Engineer: What is the target?

Analyst: A DUF7351 domain-containing protein from unclassified Halobacteriales, possibly just one domain of it.

Engineer: The target sequence is MTRGPKTLDATCSICDTELSARYEDAIVSVSCENGHDYPRDFLPPKAVTGRTLEEAISIQKRRTLHDCELVRTGVCPACFDDVERRHTVLDVSQASHVLVATCEGCGRVSGAPLGMFLLREPPVVAFYHDHGVDVTETPLWELELVIAEPTVCSEDPLRLSLSIQRDGERLTLVVNTHARLLDSERACVTN

Our starting nanobody is QVQLVESGGGLVQPGGRLRLSCAASGFIFGLYTMQWYRQSPGTERELVAAINSGGDGTDYGDSVKGRFTISRDNAKTTVYLEMNSLKPEDTATYYCSANFLLTTYWGRGTQVTVSS

Folding the sequences together gives this model.
């Protein structure tokens, strides 16, 4: 089953070229003309059947966020057994820090960038809300935190900082390697 | 070091069968969607088959649907392509690919030739 490509009413946060969405080969993808890809995900054909591409992407996002919440608490989204969580770093320039979960029961492996695990944190929800963004209804490609690149702010223990900006205000988050929020700070950015 | 090493290609008659393997190392295999692509000289690379990280979701290019089967063994970090009812049009170099988030890896390819 193939849907799209369909031009979105959004531009790439990296290069400002237009974004398009596609469902092909059971994979939902969003990319720009310069090959900047937003997280690809597998979505079974029955999730797309009888729906628009935008509706299918919304379903994928909701499933991913629920899975991340379970993983963050140490639970396998598939079989509800315990997961072993591990921080790893990919060889890419953005979204390189990933929390990986391996299920002790069924052996399923999953992972997501650290920013994805933080989208439902109260300081994050509040920051986006104050800038007119409903995290629950906003596509992932419009949520900068999803692809934010952390910086190391402590090495023993390892602590990472993620920052996002909206309308002249910056939110800075400090997290540990299990995507637990340790601190948050909002500051006005002045020129 | 990331490696994807394809094997199992060769010369086969029309109507024949082949099984390709792609052995993976240097990355967390269970996170990755695995794919087979193919390319003939003078053509664009095309997707043949894809399988999700858990192995429970697959999809195929229209020209191979019903004839080819993708599978994976996460314990052996290997993805397979079973090719049945081979046609001369299936002659190509077959590439293994792995994709997770912003990372994509490619193998060097294995040749499949279908000729009488």
């Amino acid at each position: 089953m193939t849907r799209g490509p369909k031009t979105l009413d959004a531009t790439c946060s990296i290069c400002d070229t237009e974004l398009s969405a596609r469902y092909e080969d059971a994979i939902v993808s969003v990319s720009c003309e310069n090959g900047h890809d937003y997280p690809r995900d597998f979505l079974p054909p029955k999730a797309v059947t009888g729906r628009t591409l935008e509706e299918a992407i919304s379903i994928q996002k909701r499933r991913t966020l629920h899975d991340c919440e379970l993983v963050r608490t140490g639970v396998c989204p598939a079989c509800f057994d315990d997961v072993e969580r591990r921080h790893t770093v990919l060889d890419v320039s953005q979204a390189s820090h990933v929390l990986v979960a391996t299920c002790e029961g069924c052996g399923r492996v999953s992972g997501a960038p650290l920013g994805m695990f933080l989208l439902r944190e109260p300081p994050v929800v509040a920051f986006y809300h104050d800038h007119g963004v409903d995290v629950t209804e906003t596509p992932l490609w419009e949520l900068e935190l999803v692809i934010a690149e952390p910086t190391v702010c402590s090495e023993d223990p390892l602590r990472l900082s993620l920052s996002i900006q909206r309308d002249g205000e910056r939110l800075t988050l400090v997290v540990n390697t299990h995507a637990r929020l340790l601190d948050s700070e909002r500051a006005c950015v002045t020129n | 070091q990331v490696q994807l090493v394809e094997s199992g290609g060769g010369l086969v008659q029309p109507g024949g069968r082949l099984r390709l393997s792609c052995a993976a190392s240097g990355f967390i295999f269970g996170l990755y969607t695995m794919q087979w692509y193919r390319q003939s000289p003078g053509t664009e690379r095309e997707l043949v088959a894809a399988i999700n990280s858990g192995g429970d979701g697959t999809d195929y290019g229209d020209s191979v649907k019903g004839r080819f089967t993708i599978s994976r063994d996460n314990a052996k970090t290997t993805v397979y392509l079973e090719m049945n009812s081979l046609k001369p049009e299936d002659t190509a170099t077959y590439y293994c690919s792995a994709n997770f988030l912003l990372t994509t890896y490619w193998g060097r390819g294995t040749q499949v030739t279908v000729s009488s």

Where is the site?

Analyst: Numbering each chain sequentially, it spans target loops around Asp25, Arg40 and Leu90, and strands bearing Val100 and Arg108 through Ala112. All structures and binding changes here are computed, not measured in a lab.

Engineer: Each candidate is built on the best design so far, the reference. What does N52D do?

Analyst: Predicted binding is improved, making this the reference. CDR2 residue 52 rests against target Phe42 either way. Binder Gln35 and Leu101 gain hydrogen bonds to the backbone of target Asp25 and Arg40, respectively, so the benefit may be indirect.

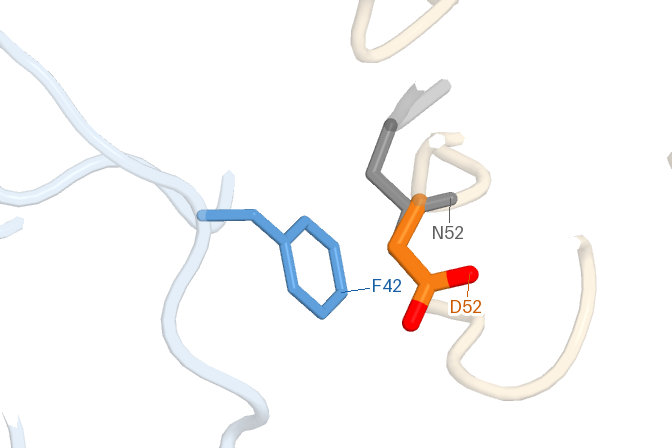
N52D beside target Phe42, with the old side chain gray, the new one orange and target residues blue. Throughout, dashed lines are the polar contacts of just the one model drawn; a bond that most other predictions lack is treated as absent in the text.

Engineer: And F100L, in CDR3?

Analyst: It is expected to reduce affinity sharply. The phenylalanine lies against target Leu90, Val98 and Gly111, whereas leucine only grazes Arg40 and Leu90. This hydrophobic patch probably needs a ring's breadth.

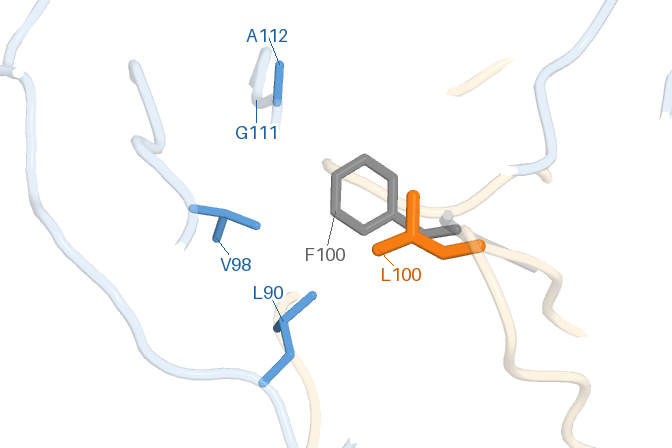
F100L with target Leu90, Val98 and Gly111.

Engineer: What about L31A+L101Y?

Analyst: Predicted binding is greatly reduced. In CDR1, alanine loses most of leucine's packing against target Val100, Val109 and Ser110. Binder Tyr101 reaches target Ala95 but loses the backbone-to-backbone hydrogen bond with Arg40. Either replacement could be responsible.

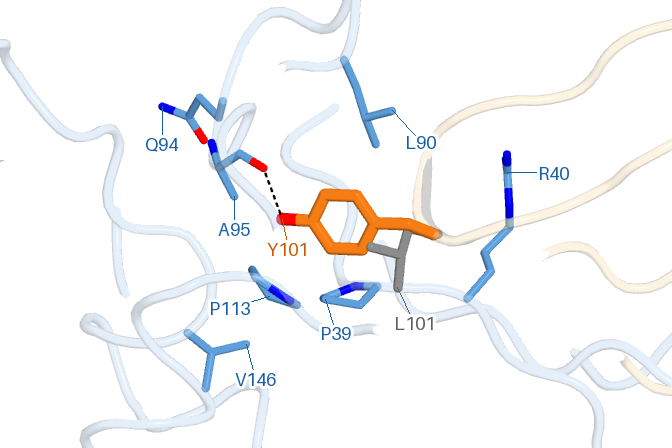
L101Y with target Pro39, Arg40 and Ala95.

Engineer: How does G57Y+L101S fare?

Analyst: It is predicted to stabilize the complex and becomes the reference. In CDR2, tyrosine covers target Phe42 and Pro44, where glycine hardly reached Phe42. Binder Ser101 gives up leucine's packing on target Pro39 and Pro113 but keeps the backbone pairing with Arg40. The added aromatic surface may help, though the two effects aren't separated.

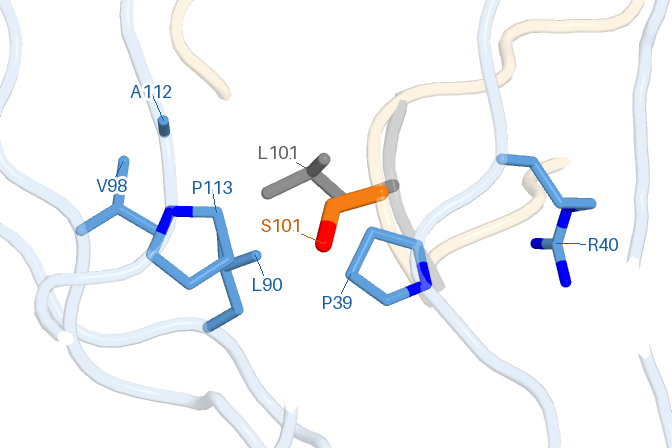
L101S with target Pro39, Arg40 and Pro113.

Engineer: What happens with T103S+T104Q?

Analyst: Predicted binding is essentially unchanged, so the reference stands. Both CDR3 positions lose hydrogen bonds to target Arg40, and 103 loosens against Leu90. The contacts don't explain why this costs so little.

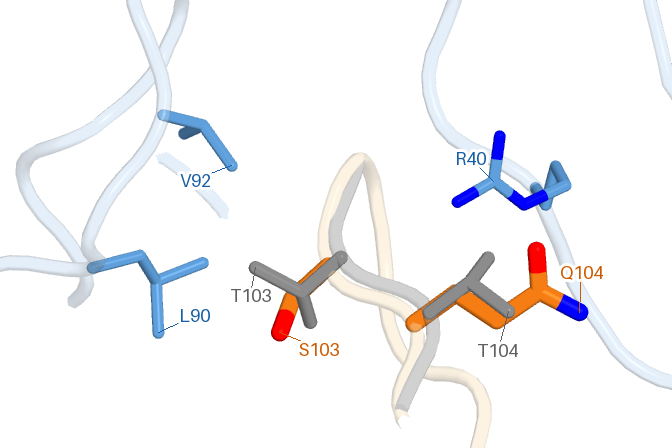
T103S+T104Q with target Arg40, Leu90 and Val92.

Engineer: And L31N+T33V, in CDR1?

Analyst: The pair is predicted to destabilize the complex severely. Previously, leucine met target Val100, Val109 and Ser110, and threonine met Ile27 and Phe42. Now the binder cannot be placed reliably. A polar amide may suit those valines poorly, but neither replacement is isolated.

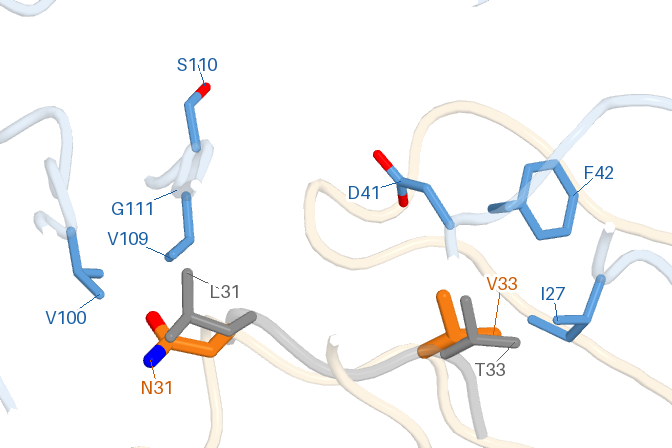
L31N+T33V with target Ile27, Phe42, Val100 and Val109.

Engineer: What does S101I give?

Analyst: Reduced predicted binding. Isoleucine keeps the backbone bond to target Arg40 and adds packing against Pro39, Val98, Ala112 and Pro113. More contact isn't always better: a bulky, branched side chain may strain CDR3 here.

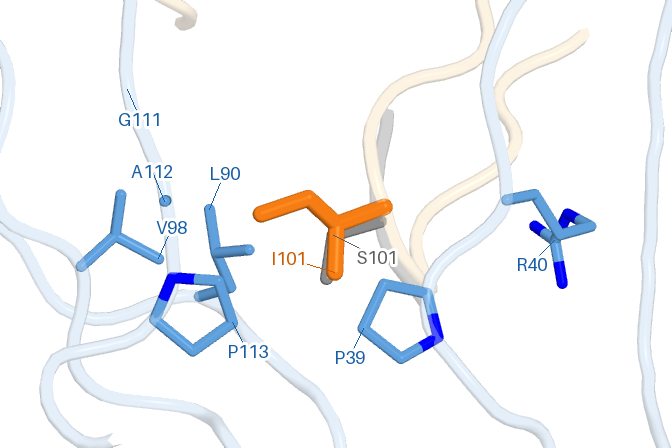
S101I with target Pro39, Arg40, Val98 and Pro113.

Engineer: How about Y57K?

Analyst: Affinity is expected to fall. Lysine still lies along target Phe42 and Pro44, but gives up the ring and brings positive charge near Arg63, which probably repels it.

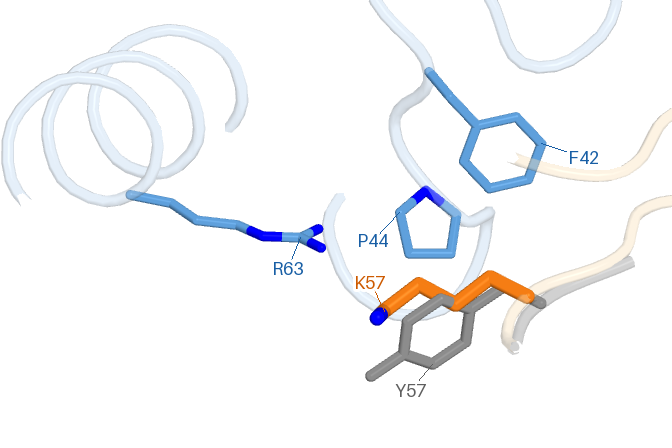
Y57K with target Phe42, Pro44 and Arg63.

Engineer: And D56G, next door?

Analyst: This replacement is predicted to destabilize the complex. Aspartate forms a salt bridge with target Arg108, while glycine makes no lasting contact, suggesting that the charge pair matters.

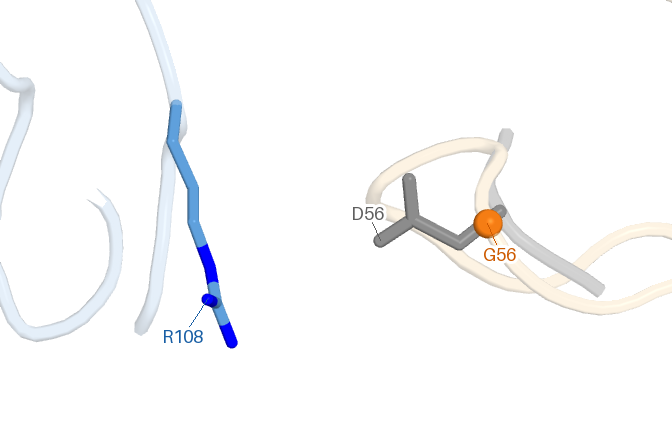
D56G with target Arg108.

Engineer: What comes of I28M+L102H?

Analyst: Predicted binding is reduced. In CDR1, methionine retains target Val100 but loses Arg86 and Thr88. In CDR3, histidine hydrogen-bonds to the backbone of target Asp37 but drops leucine's packing on Tyr38 and Gln94. Lost packing at either position could account for it.

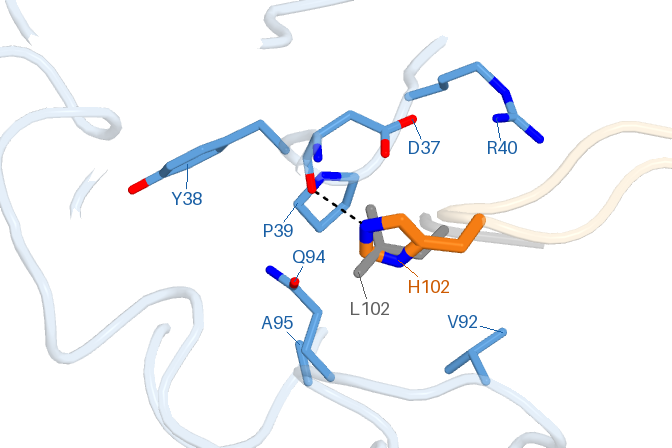
L102H with target Asp37, Tyr38, Val92 and Gln94.

Engineer: Where does F100Y+T103L land?

Analyst: It is expected to enhance affinity, and takes over as the reference. Binder Tyr100 keeps a ring against target Leu90 and hydrogen-bonds to the Gly111 backbone, though its Val98 contact goes. Binder Leu103 extends threonine's packing from target Leu90 to Val92, preserving its backbone bond to Arg40. Both plausibly contribute.

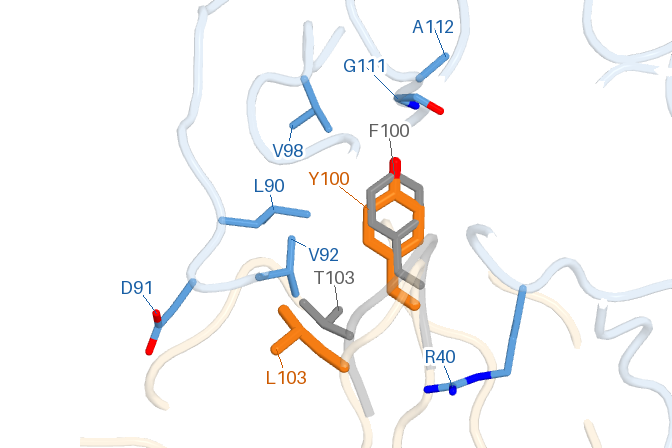
F100Y+T103L with target Arg40, Leu90, Val92 and Gly111.

Engineer: What about L102P+L103Q?

Analyst: The candidate has reduced predicted binding. Proline loses target Pro39 and Gln94, while glutamine trades Leu90 and Arg40 for a hydrogen bond to the Asp91 backbone. Binder Tyr100 loses its bond to target Gly111, and binder Ser101 its backbone pairing with target Arg40, suggesting that CDR3 shifts.

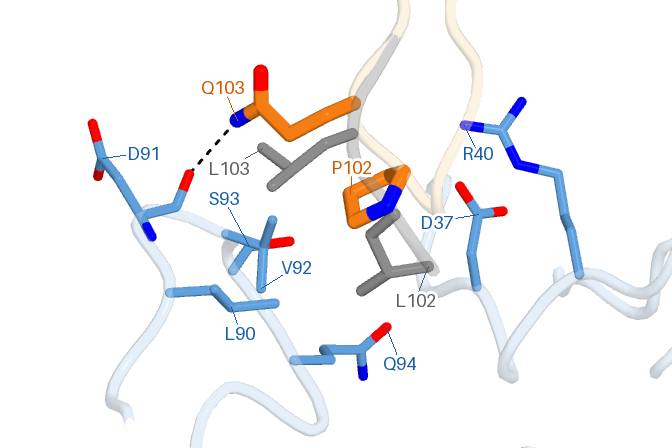
L102P+L103Q with target Arg40, Leu90, Asp91 and Val92.

Engineer: And L102N alone?

Analyst: It is expected to reduce affinity. Asparagine keeps target Asp37 and Val92 but loses Pro39, Gln94 and the bond to Arg40. Binder Tyr100's hydrogen bond disappears too. Leucine's nonpolar bulk seems to seat the loop.

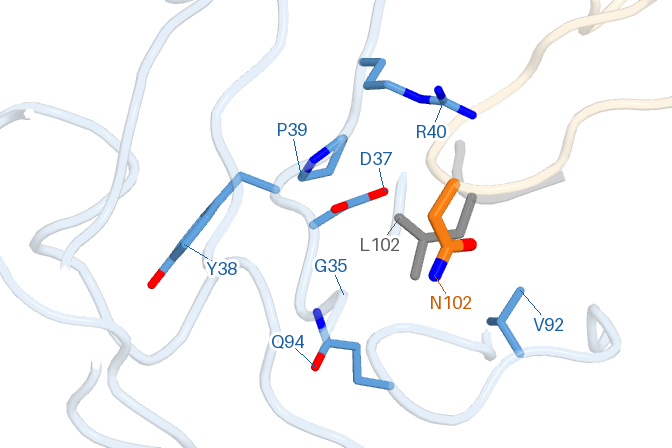
L102N with target Asp37, Pro39, Val92 and Gln94.

Engineer: How does D52W+T104E do?

Analyst: Predicted binding drops steeply. Tryptophan reaches beyond target Phe42 to Arg63, and glutamate turns threonine's hydrogen bond with Arg40 into a salt bridge, while binder Leu102 loses its bond to that arginine. Crowding or lost negative charge at 52 might be responsible, but the contacts don't settle it.

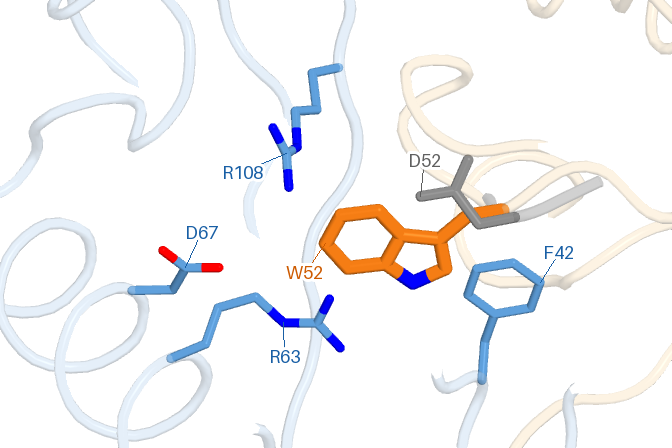
D52W with target Phe42 and Arg63.

Engineer: What does N99Q do in CDR3?

Analyst: It leaves predicted binding about unchanged, and the reference stays. Glutamine rests against target Arg40 instead of hydrogen-bonding to it, and binder Leu103 loses its bond there. The new packing may compensate.

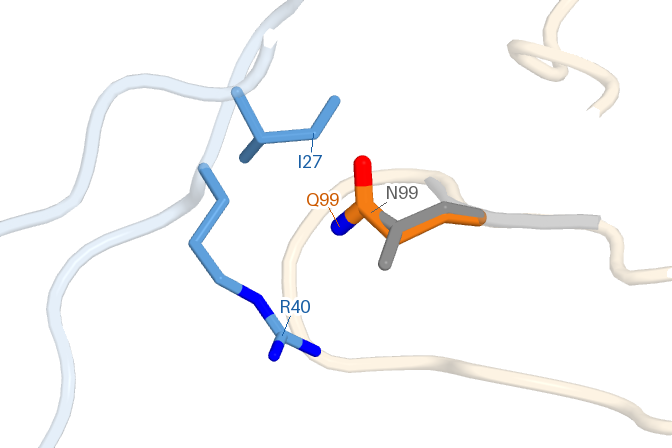
N99Q with target Ile27 and Arg40.

Engineer: And G30L+G54L?

Analyst: They are predicted to destabilize the complex strongly. The glycines, in CDR1 and CDR2, only skim target Val109 and Arg108, respectively. The leucines press against them, and binder Gln35 loses its bond to target Asp25. Extra bulk may displace the binder, or the loops may need glycine's flexibility.

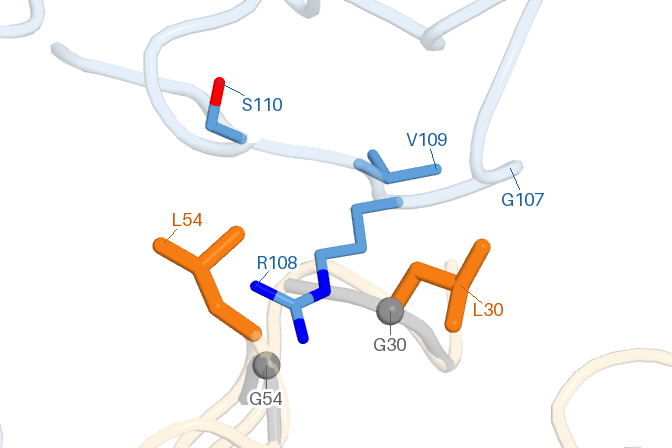
G30L+G54L with target Arg108 and Val109.

Engineer: Which design is best overall?

Analyst: The one carrying N52D+G57Y+F100Y+L101S+T103L, with a confidently modelled interface and predicted binding far better than the start's. Its sequence is QVQLVESGGGLVQPGGRLRLSCAASGFIFGLYTMQWYRQSPGTERELVAAIDSGGDYTDYGDSVKGRFTISRDNAKTTVYLEMNSLKPEDTATYYCSANYSLLTYWGRGTQVTVSS

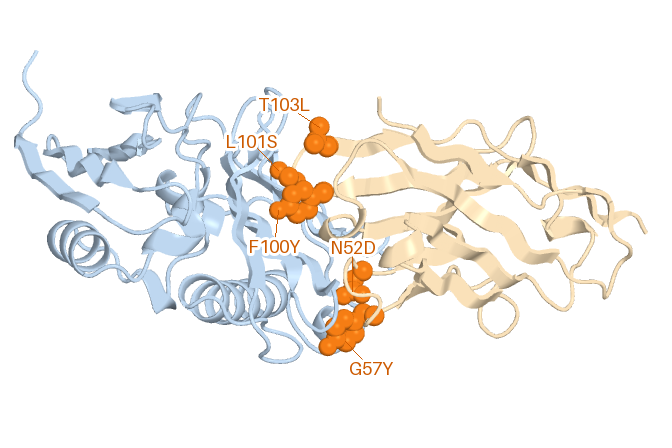
The final complex, with the target pale blue, the binder pale orange and side chains differing from the start as orange spheres.

Engineer: So what does this target want?

Analyst: In CDR3, the predictions favor an aromatic ring at 100 against target Leu90 and Gly111, a small residue at 101 pairing its backbone with Arg40, and leucine at 102 against Pro39 and Val92. In CDR2, they favor aspartate at 52, tyrosine at 57 over target Phe42 and Pro44, and aspartate at 56 facing Arg108. Binder Leu31 against the target's valines and binder Leu103 also look useful, on evidence from paired replacements only.

Position 99 tolerates glutamine, and 103 and 104 tolerate conservative changes together. The predictions argue against losing the ring at 100, polar residues at 102, positive charge near target Arg63 and, less certainly, bulk at binder positions 30, 52 and 54.